# Reshaping an antibody interface on a phage tail collar protein

The antibody Fv in this study covered a short helix, together with neighboring strands and loops, on a bacterial phage tail collar domain-containing protein. All structures and changes in binding came from computation, not experiment.

Target sequence: MEAYIGTIQLFAGNYAPKDWAFCDGKLLNIRGNEAIFSIIGTQYGGDGHTTFALPNLPNVGDTRYIFCMVGIYPPRE

Starting antibody: VH: QVQLVQSGAEVKKPGASVKVSCKASGYTFTYLFFNWVRQAPGQGLEWIGVILPVFDKTWLDQKFKDRVTITVDKSTSTAYMELSSLRSEDTAVYYCARGPGDTWDLVYWGQGTLVTVSS VL: EIVLTQSPATLSLSPGERATLSCRASESLSSLGETFLNWFQQKPGQPPKLLIHAASDLESGVPSRFSGSGSGTDFTLTISSLEPEDFAVYFCQQYFTLTDTFGGGTKVEIK

Here is the predicted structure of the unmutated complex.
Amino acid sequence: MEAYIGTIQLFAGNYAPKDWAFCDGKLLNIRGNEAIFSIIGTQYGGDGHTTFALPNLPNVGDTRYIFCMVGIYPPRE
Amino acid sequence: QVQLVQSGAEVKKPGASVKVSCKASGYTFTYLFFNWVRQAPGQGLEWIGVILPVFDKTWLDQKFKDRVTITVDKSTSTAYMELSSLRSEDTAVYYCARGPGDTWDLVYWGQGTLVTVSS
Amino acid sequence: EIVLTQSPATLSLSPGERATLSCRASESLSSLGETFLNWFQQKPGQPPKLLIHAASDLESGVPSRFSGSGSGTDFTLTISSLEPEDFAVYFCQQYFTLTDTFGGGTKVEIK
């Protein structure tokens, strides 16, 4: 099943699934991640010219938040 | 098959304005960057600006910031570039261009719109 | 603003010869291990055609005689053996920030 890009969920594994990334606040280049940038902008960091950031979410016990990097582009109203 | 179809050639007098349209078809319109680039006869390429339609946000070359307005009509999947206070040196072919989603820029180009500014 | 300087302005060569085109950026075009420079080919009366993205990655359908190299500020487009259809103008373009710029171009013309 595909998720919307930008979906966040808890994951119990010790590595992020293919097409997902941990929500560790890392910087991303806007170029190559334009879809994600168009959804979250710079609300979690980055300079908005070259970079933006993923959310930085603390672990829940031994589980970690993962962010959908590749998936269905969420529709807007 | 993304297609970008631009409005027809324009002839304008100095001091007037021109509004060039670029209609996109094929796939999604909302998160892709629309770029405008021009080329004066016999000259190189000059980037004008870009709009990200979902945020209705523009980034403009400093050279044009006071004279250019870039907009989008999401209902018609059409981007617009309006250049005001035209001068003879604004005579050029104006292109719209965009990338194929979440990759690099400027893969798909419109056919170009010749704008001639003559007294 | 990032300035791109291309050299030479004109390159006069014969078919079968090797062409080497230079693009120099006023500041580094690399971020987080990626490089943001494109090469375009333009023939008269046509819009530009993307050849190479990310400094070195060939666009689909582009012949393998084209190659790009470089990182940081110094970039090279190489055509290993010129074909008649390769005589055109070549532009580098930075997309490091959302405010792109183009180099002035290198015209590759038949000698």
């Amino acid at each position: 099943m595909e998720a919307y890009i930008g979906t966040i969920q808890l994951f119990a594994g010790n590595y992020a699934p293919k097409d997902w990334a941990f929500c560790d606040g890392k910087l991303l280049n806007i170029r190559g991640n334009e879809a994600i940038f168009s959804i979250i902008g710079t609300q979690y960091g980055g300079d908005g010219h070259t970079t933006f950031a993923l959310p930085n979410l603390p672990n829940v016990g031994d589980t970690r938040y993962i962010f959908c990097m590749v998936g269905i582009y969420p529709p807007r109203e | 098959q993304v297609q970008l179809v631009q409005s027809g050639a324009e002839v304008k007098k100095p001091g007037a304005s021109v509004k060039v349209s670029c209609k996109a078809s094929g796939y999604t319109f909302t998160y892709l960057f629309f770029n405008w680039v021009r080329q004066a006869p016999g000259q190189g390429l000059e980037w004008i600006g870009v709009i990200l339609p979902v945020f209705d946000k523009t980034w403009l070359d400093q050279k044009f910031k006071d004279r250019v307005t870039i907009t989008v009509d999401k209902s018609t999947s059409t981007a617009y570039m309006e250049l005001s206070s035209l001068r003879s040196e604004d005579t050029a072919v104006y292109y719209c261009a965009r990338g194929p989603g979440d990759t690099w820029d400027l893969v798909y180009w419109g056919q170009g719109t010749l704008v001639t500014v003559s007294s | 603003e990032i300035v791109l300087t291309q050299s030479p302005a004109t390159l006069s060569l014969s078919p079968g010869e090797r062409a080497t085109l230079s693009c120099r950026a006023s500041e580094s075009l690399s971020s987080l291990g990626e490089t943001f420079l494109n090469w375009f080919q333009q023939k008269p009366g046509q819009p530009p055609k993307l050849l190479i993205h990310a400094a070195s990655d060939l666009e689909s359908g582009v012949p393998s005689r084209f190659s790009g190299s470089g990182s940081g500020t110094d970039f090279t487009l190489t055509i290993s053996s010129l074909e008649p259809e390769d005589f055109a103008v070549y532009f580098c373009q930075q997309y490091f920030t959302l405010t792109d710029t183009f180099g002035g171009g290198t015209k590759v013309e038949i000698k």

Residues are numbered sequentially along each chain, and each variant was compared with the working design, the best so far. Initially, the heavy chain lay along the target's helix, from Glu34 to Ser38, while the light chain covered target residues Leu27 to Arg31, His49 and Thr50. Heavy Asp105 and light Asp100 both formed salt bridges with target Arg31.

## Light Ser31Thr/Glu34Ile/Leu98Ala

These mutations were predicted to impair binding severely. Light Ser31 had hydrogen-bonded to target Asn29, and light Glu34 had grazed it. Light Leu98 had rested against target Ile30, a hydrophobic contact that alanine may be too short to make. The variant could not be placed reliably, so its contacts were unknown.

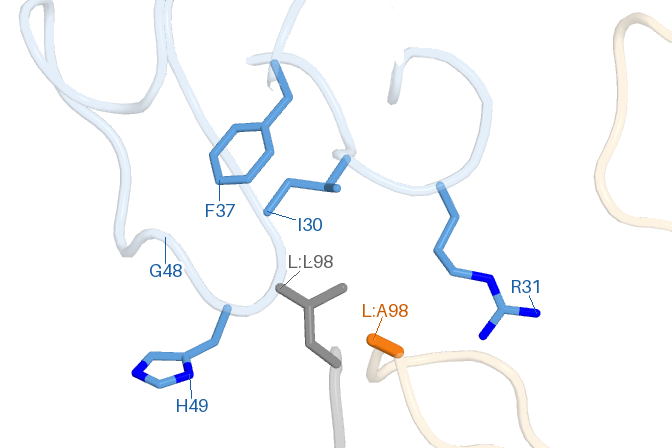
Light Leu98Ala near target Ile30, Phe37 and His49, with the old side chain gray, the new one orange and target residues blue. In every panel, a dashed line is a polar contact in that particular model; the description keeps to bonds found in a majority of the models.

## Heavy Asp105Ile and light Leu32Pro

The modelled interaction got weaker. Uncharged isoleucine gave up the salt bridge to target Arg31, and proline lost the leucine's contacts with target Leu27, Leu28 and Asn29. Either loss could have been responsible.

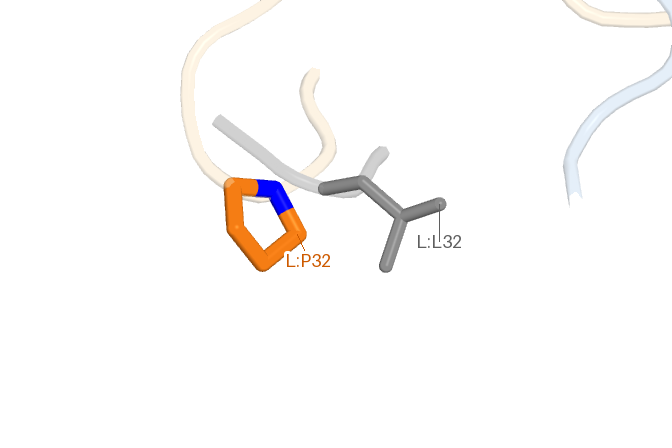
Light Leu32Pro, with the old binder overlaid on the new pose and no target residue close enough to draw.

## Heavy Val54Asn and light Leu98Phe

The predicted effect was negative. Heavy Val54 had touched target Ser38 and Arg76, and light Leu98 had met Ile30. A polar group at the first site or a bulky ring at the second may have fitted poorly, but the pose was too uncertain to tell.

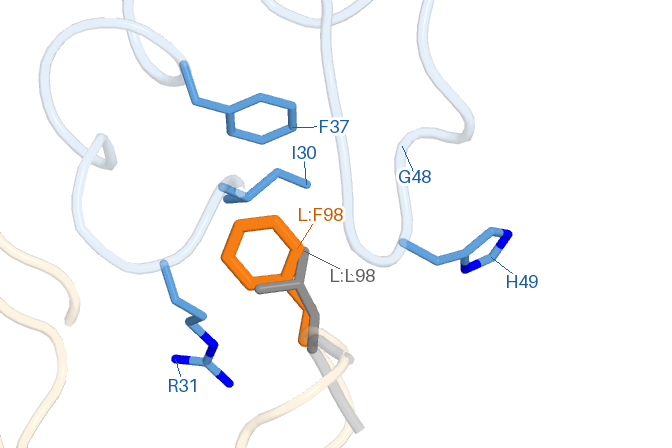
Light Leu98Phe near target Ile30, Phe37 and His49.

## Light Ser30Asp/Glu34Asp

This pair was predicted to strengthen binding. Where light Glu34 had only brushed target Asn29 and Arg31, the shorter aspartate hydrogen-bonded to Asn29, a plausible source of the gain. Light position 30 made no lasting contact before or after. Both mutations entered the working design.

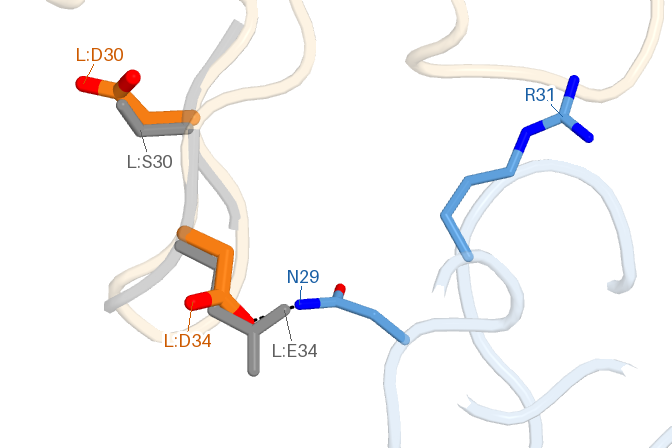
Light Glu34Asp and Ser30Asp with target Asn29 and Arg31.

## Heavy Tyr31Phe/Phe55Asn and light Leu32Asn

Together these were predicted to weaken binding. Heavy Phe31 preserved the tyrosine's contacts with target Ala35 and Tyr73. However, heavy Asn55 scarcely reached target Ser38, and light Asn32 only skimmed Leu27 and Asn29, suggesting that small polar side chains could not replace the lost hydrophobic surface.

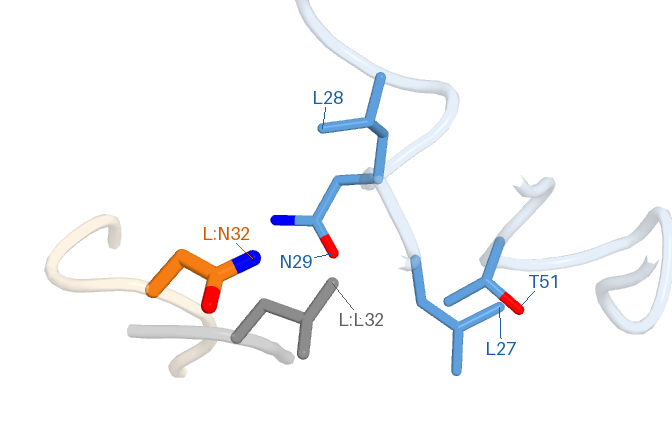
Light Leu32Asn beside target Leu27, Leu28, Asn29 and Thr51.

## Light Leu32Tyr/Phe96Asn/Leu98Asp

The modelled interaction weakened. Light Tyr32 traded target Leu28 for Thr51, light Asn96 lost hold of Thr50, and light Asp98 left the nonpolar Ile30. The antibody also shifted, breaking the hydrogen bonds between light Ser31 and target Asn29, so the cause could not be narrowed to one mutation.

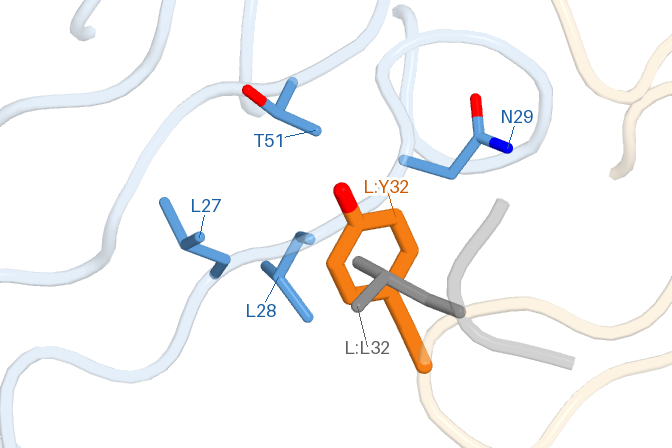
Light Leu32Tyr beside target Leu27, Leu28, Asn29 and Thr51.

## Heavy Phe55Tyr and light Leu98Ile

This variant was predicted to impair binding. Heavy Tyr55 added hydrogen bonds to the target backbone at Ser38 and Ile39, while light Ile98 kept target Ile30 and His49 and also reached Phe37 and Arg31. These added contacts did not explain the result, and neither mutation was kept.

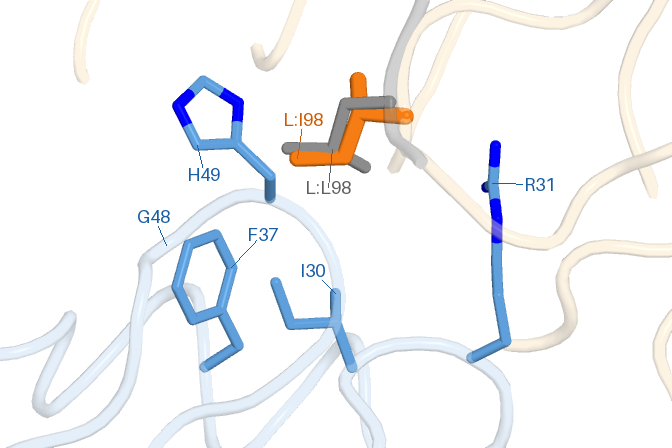
Light Leu98Ile among target Ile30, Arg31, Phe37 and His49.

## Heavy Trp104Met and light Phe96Leu

The predicted effect was positive. Heavy Trp104 had contacted target Arg31 and Glu34, whereas methionine made no persistent contact. Light Leu96 stayed against target Thr50 but lost a backbone hydrogen bond. Smaller side chains may have eased crowding, though the contacts alone did not account for the gain. Both were carried forward.

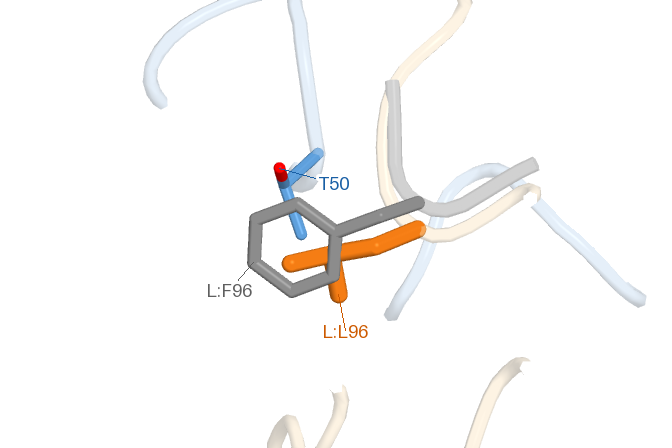
Light Phe96Leu next to target Thr50.

## Heavy Leu32His/Phe55Tyr/Asp102Asn

These mutations were predicted to improve binding. The pose shifted, and heavy position 55 moved from target Ser38 and Gly41 to Ile39, Tyr73 and Arg76, its new hydroxyl bonding to the Pro74 backbone. Heavy Asp102 had lain near target Glu34; neutral asparagine, perhaps relieved of charge repulsion, settled against Ala35 and Tyr73. Heavy His32 made no stable contact.

Heavy Leu52 and Val54 now also met target Tyr73. Since Phe55Tyr had appeared in a variant that fared worse, any benefit probably depended on its companions. All three mutations joined the working design.

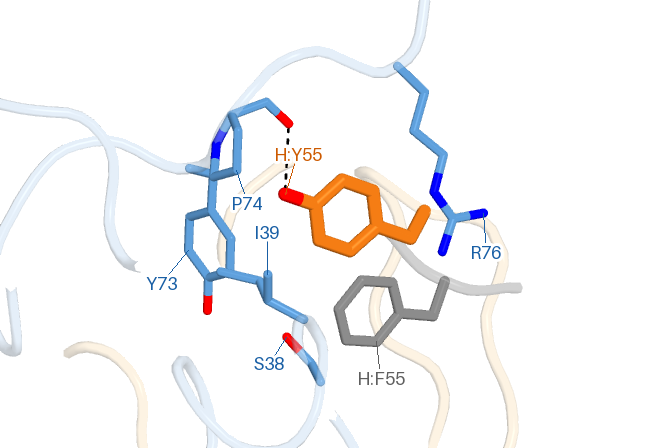
Heavy Phe55Tyr with target Ser38, Ile39, Tyr73, Pro74 and Arg76, the old binder overlaid on the new pose.

## Heavy Leu52Tyr/Asn102Ser and light Tyr95Asn

Binding was predicted to weaken. Heavy Tyr52 hydrogen-bonded to the target helix, heavy Ser102 bonded to target Gly32, and light Asn95 swapped the ring's contact with target Arg31 for a backbone hydrogen bond. Heavy positions 52, 54, 55 and 102 all left target Tyr73, which probably outweighed the new bonds.

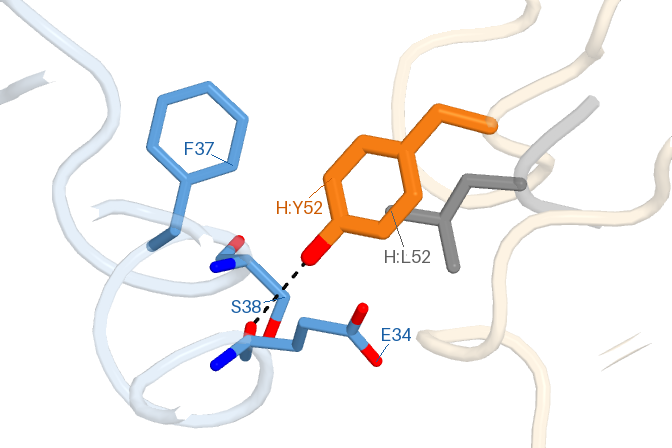
Heavy Leu52Tyr with target Glu34, Phe37 and Ser38, the old binder overlaid on the new pose.

## Heavy Val54Phe and light Phe36Met

Predicted binding was essentially unchanged. Heavy Phe54 extended beyond target Tyr73 to Pro74 and Pro75, and light Met36 retained the ring's contacts with Asn29 and Arg31. The pair seemed tolerated but was not adopted.

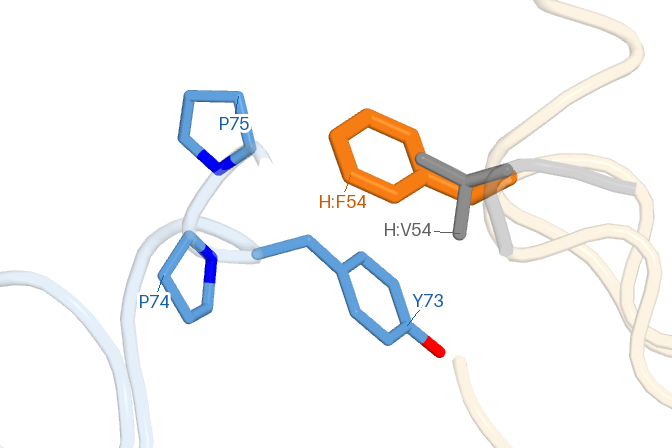
Heavy Val54Phe against target Tyr73, Pro74 and Pro75.

## Heavy Trp59Ile and light Ser31Asp

The predicted effect was strongly negative. Heavy Trp59 had covered target Phe37 and Ser38, which the smaller isoleucine might not span. Aspartate, lacking a hydroxyl, may have disturbed light Ser31's bonding to target Asn29. No dependable pose emerged to check either idea.

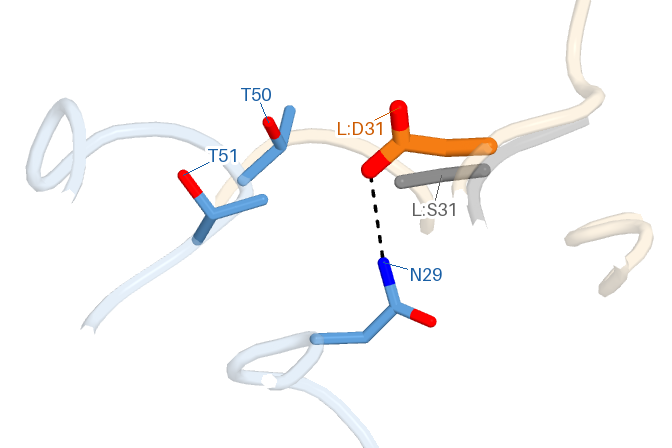
Light Ser31Asp near target Asn29, Thr50 and Thr51.

## Heavy Met104Lys and light Phe36Tyr

The modelled interaction got much weaker. In the working design, heavy Met104 had come to rest against target Arg31 and Glu34. Lysine kept those contacts but brought a positive charge close to Arg31, a likely penalty. Light Tyr36 gained a hydrogen bond to target Asn29, while light Leu98 lost its backbone bond to His49.

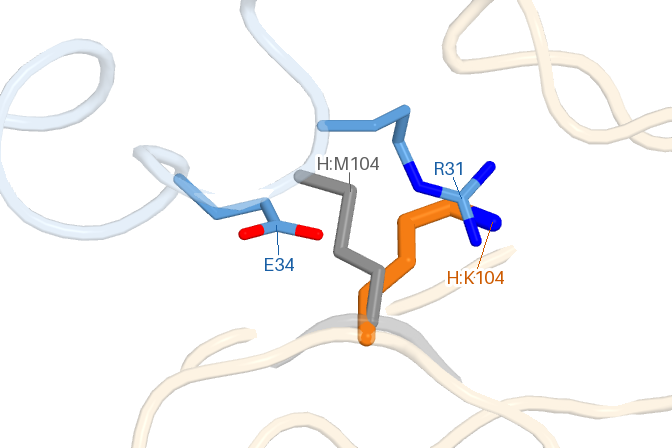
Heavy Met104Lys beside target Arg31 and Glu34.

## Heavy Phe33Tyr and light Tyr95Asn

This pair was predicted to impair binding sharply. Heavy Tyr33 still touched target Glu34, but light Asn95 again gave up the aromatic contact with Arg31. Heavy Leu52 also lost target Tyr73, and heavy Tyr55 lost Ile39 and Pro74, so disruption beyond the mutated sites probably contributed.

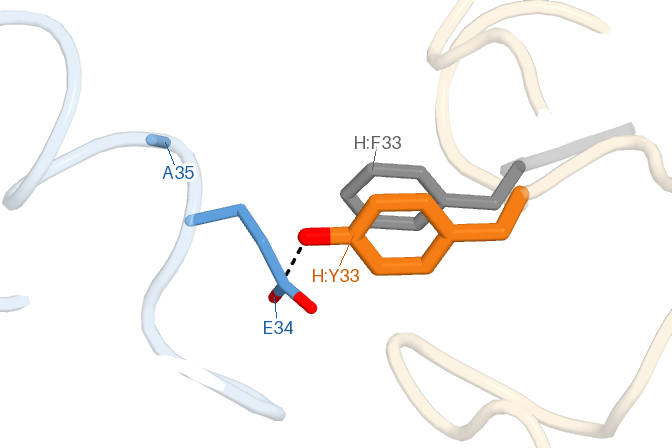
Heavy Phe33Tyr with target Glu34 and Ala35, the old binder overlaid on the new pose.

## Heavy Met104Leu and light Leu32Tyr

Predicted binding fell steeply. Heavy Leu104 reproduced the methionine's contacts, light Tyr32 again lost target Leu28, and heavy Trp59 slipped off Ser38. Such modest changes did not fully explain so large a drop.

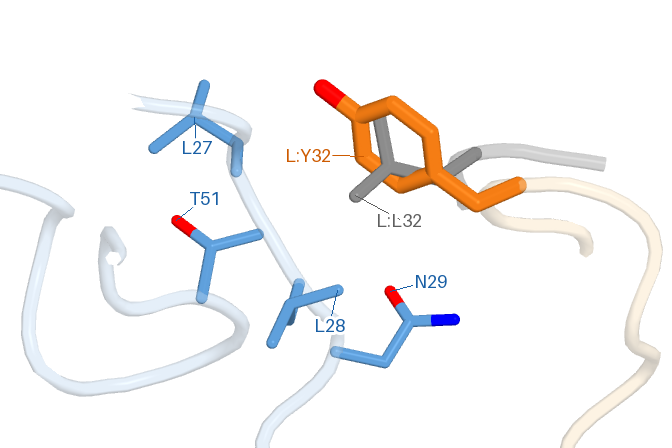
Light Leu32Tyr alongside target Leu27, Leu28, Asn29 and Thr51.

## The resulting design

The best design carried heavy Leu32His/Phe55Tyr/Asp102Asn/Trp104Met and light Ser30Asp/Glu34Asp/Phe96Leu. It was predicted to bind far more strongly than the starting antibody, with a confidently modelled interface.

Final antibody: VH: QVQLVQSGAEVKKPGASVKVSCKASGYTFTYHFFNWVRQAPGQGLEWIGVILPVYDKTWLDQKFKDRVTITVDKSTSTAYMELSSLRSEDTAVYYCARGPGNTMDLVYWGQGTLVTVSS VL: EIVLTQSPATLSLSPGERATLSCRASESLDSLGDTFLNWFQQKPGQPPKLLIHAASDLESGVPSRFSGSGSGTDFTLTISSLEPEDFAVYFCQQYLTLTDTFGGGTKVEIK

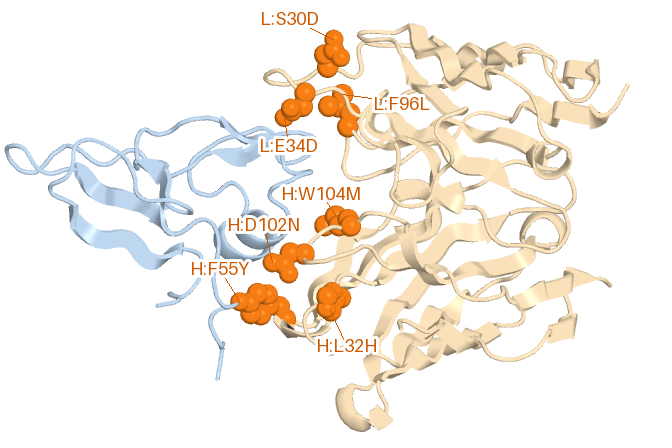
The final complex, with the target pale blue, the binder pale orange and side chains that differ from the start as orange spheres.

## What this target wants from a binder

Because mutations always came in groups, preferences at single positions remain inferences. The predictions favored surrounding target Arg31 with acidic heavy Asp105 and light Asp100, aromatic light Tyr95 and uncharged heavy Met104. They also favored enclosing target Tyr73 with heavy Tyr31, Leu52, Tyr55, neutral Asn102 and a hydrophobic residue at heavy position 54, while heavy Trp59 covered the helix.

On the light chain, the preferred arrangement had small, polar Ser31 bonding to target Asn29, Leu32 against target Leu27 and Leu28, and Leu98 against Ile30. Every variant replacing one of these three fared worse. The predictions argued against adding positive charge beside target Arg31 and against trading hydrophobic contact for extra hydrogen bonds.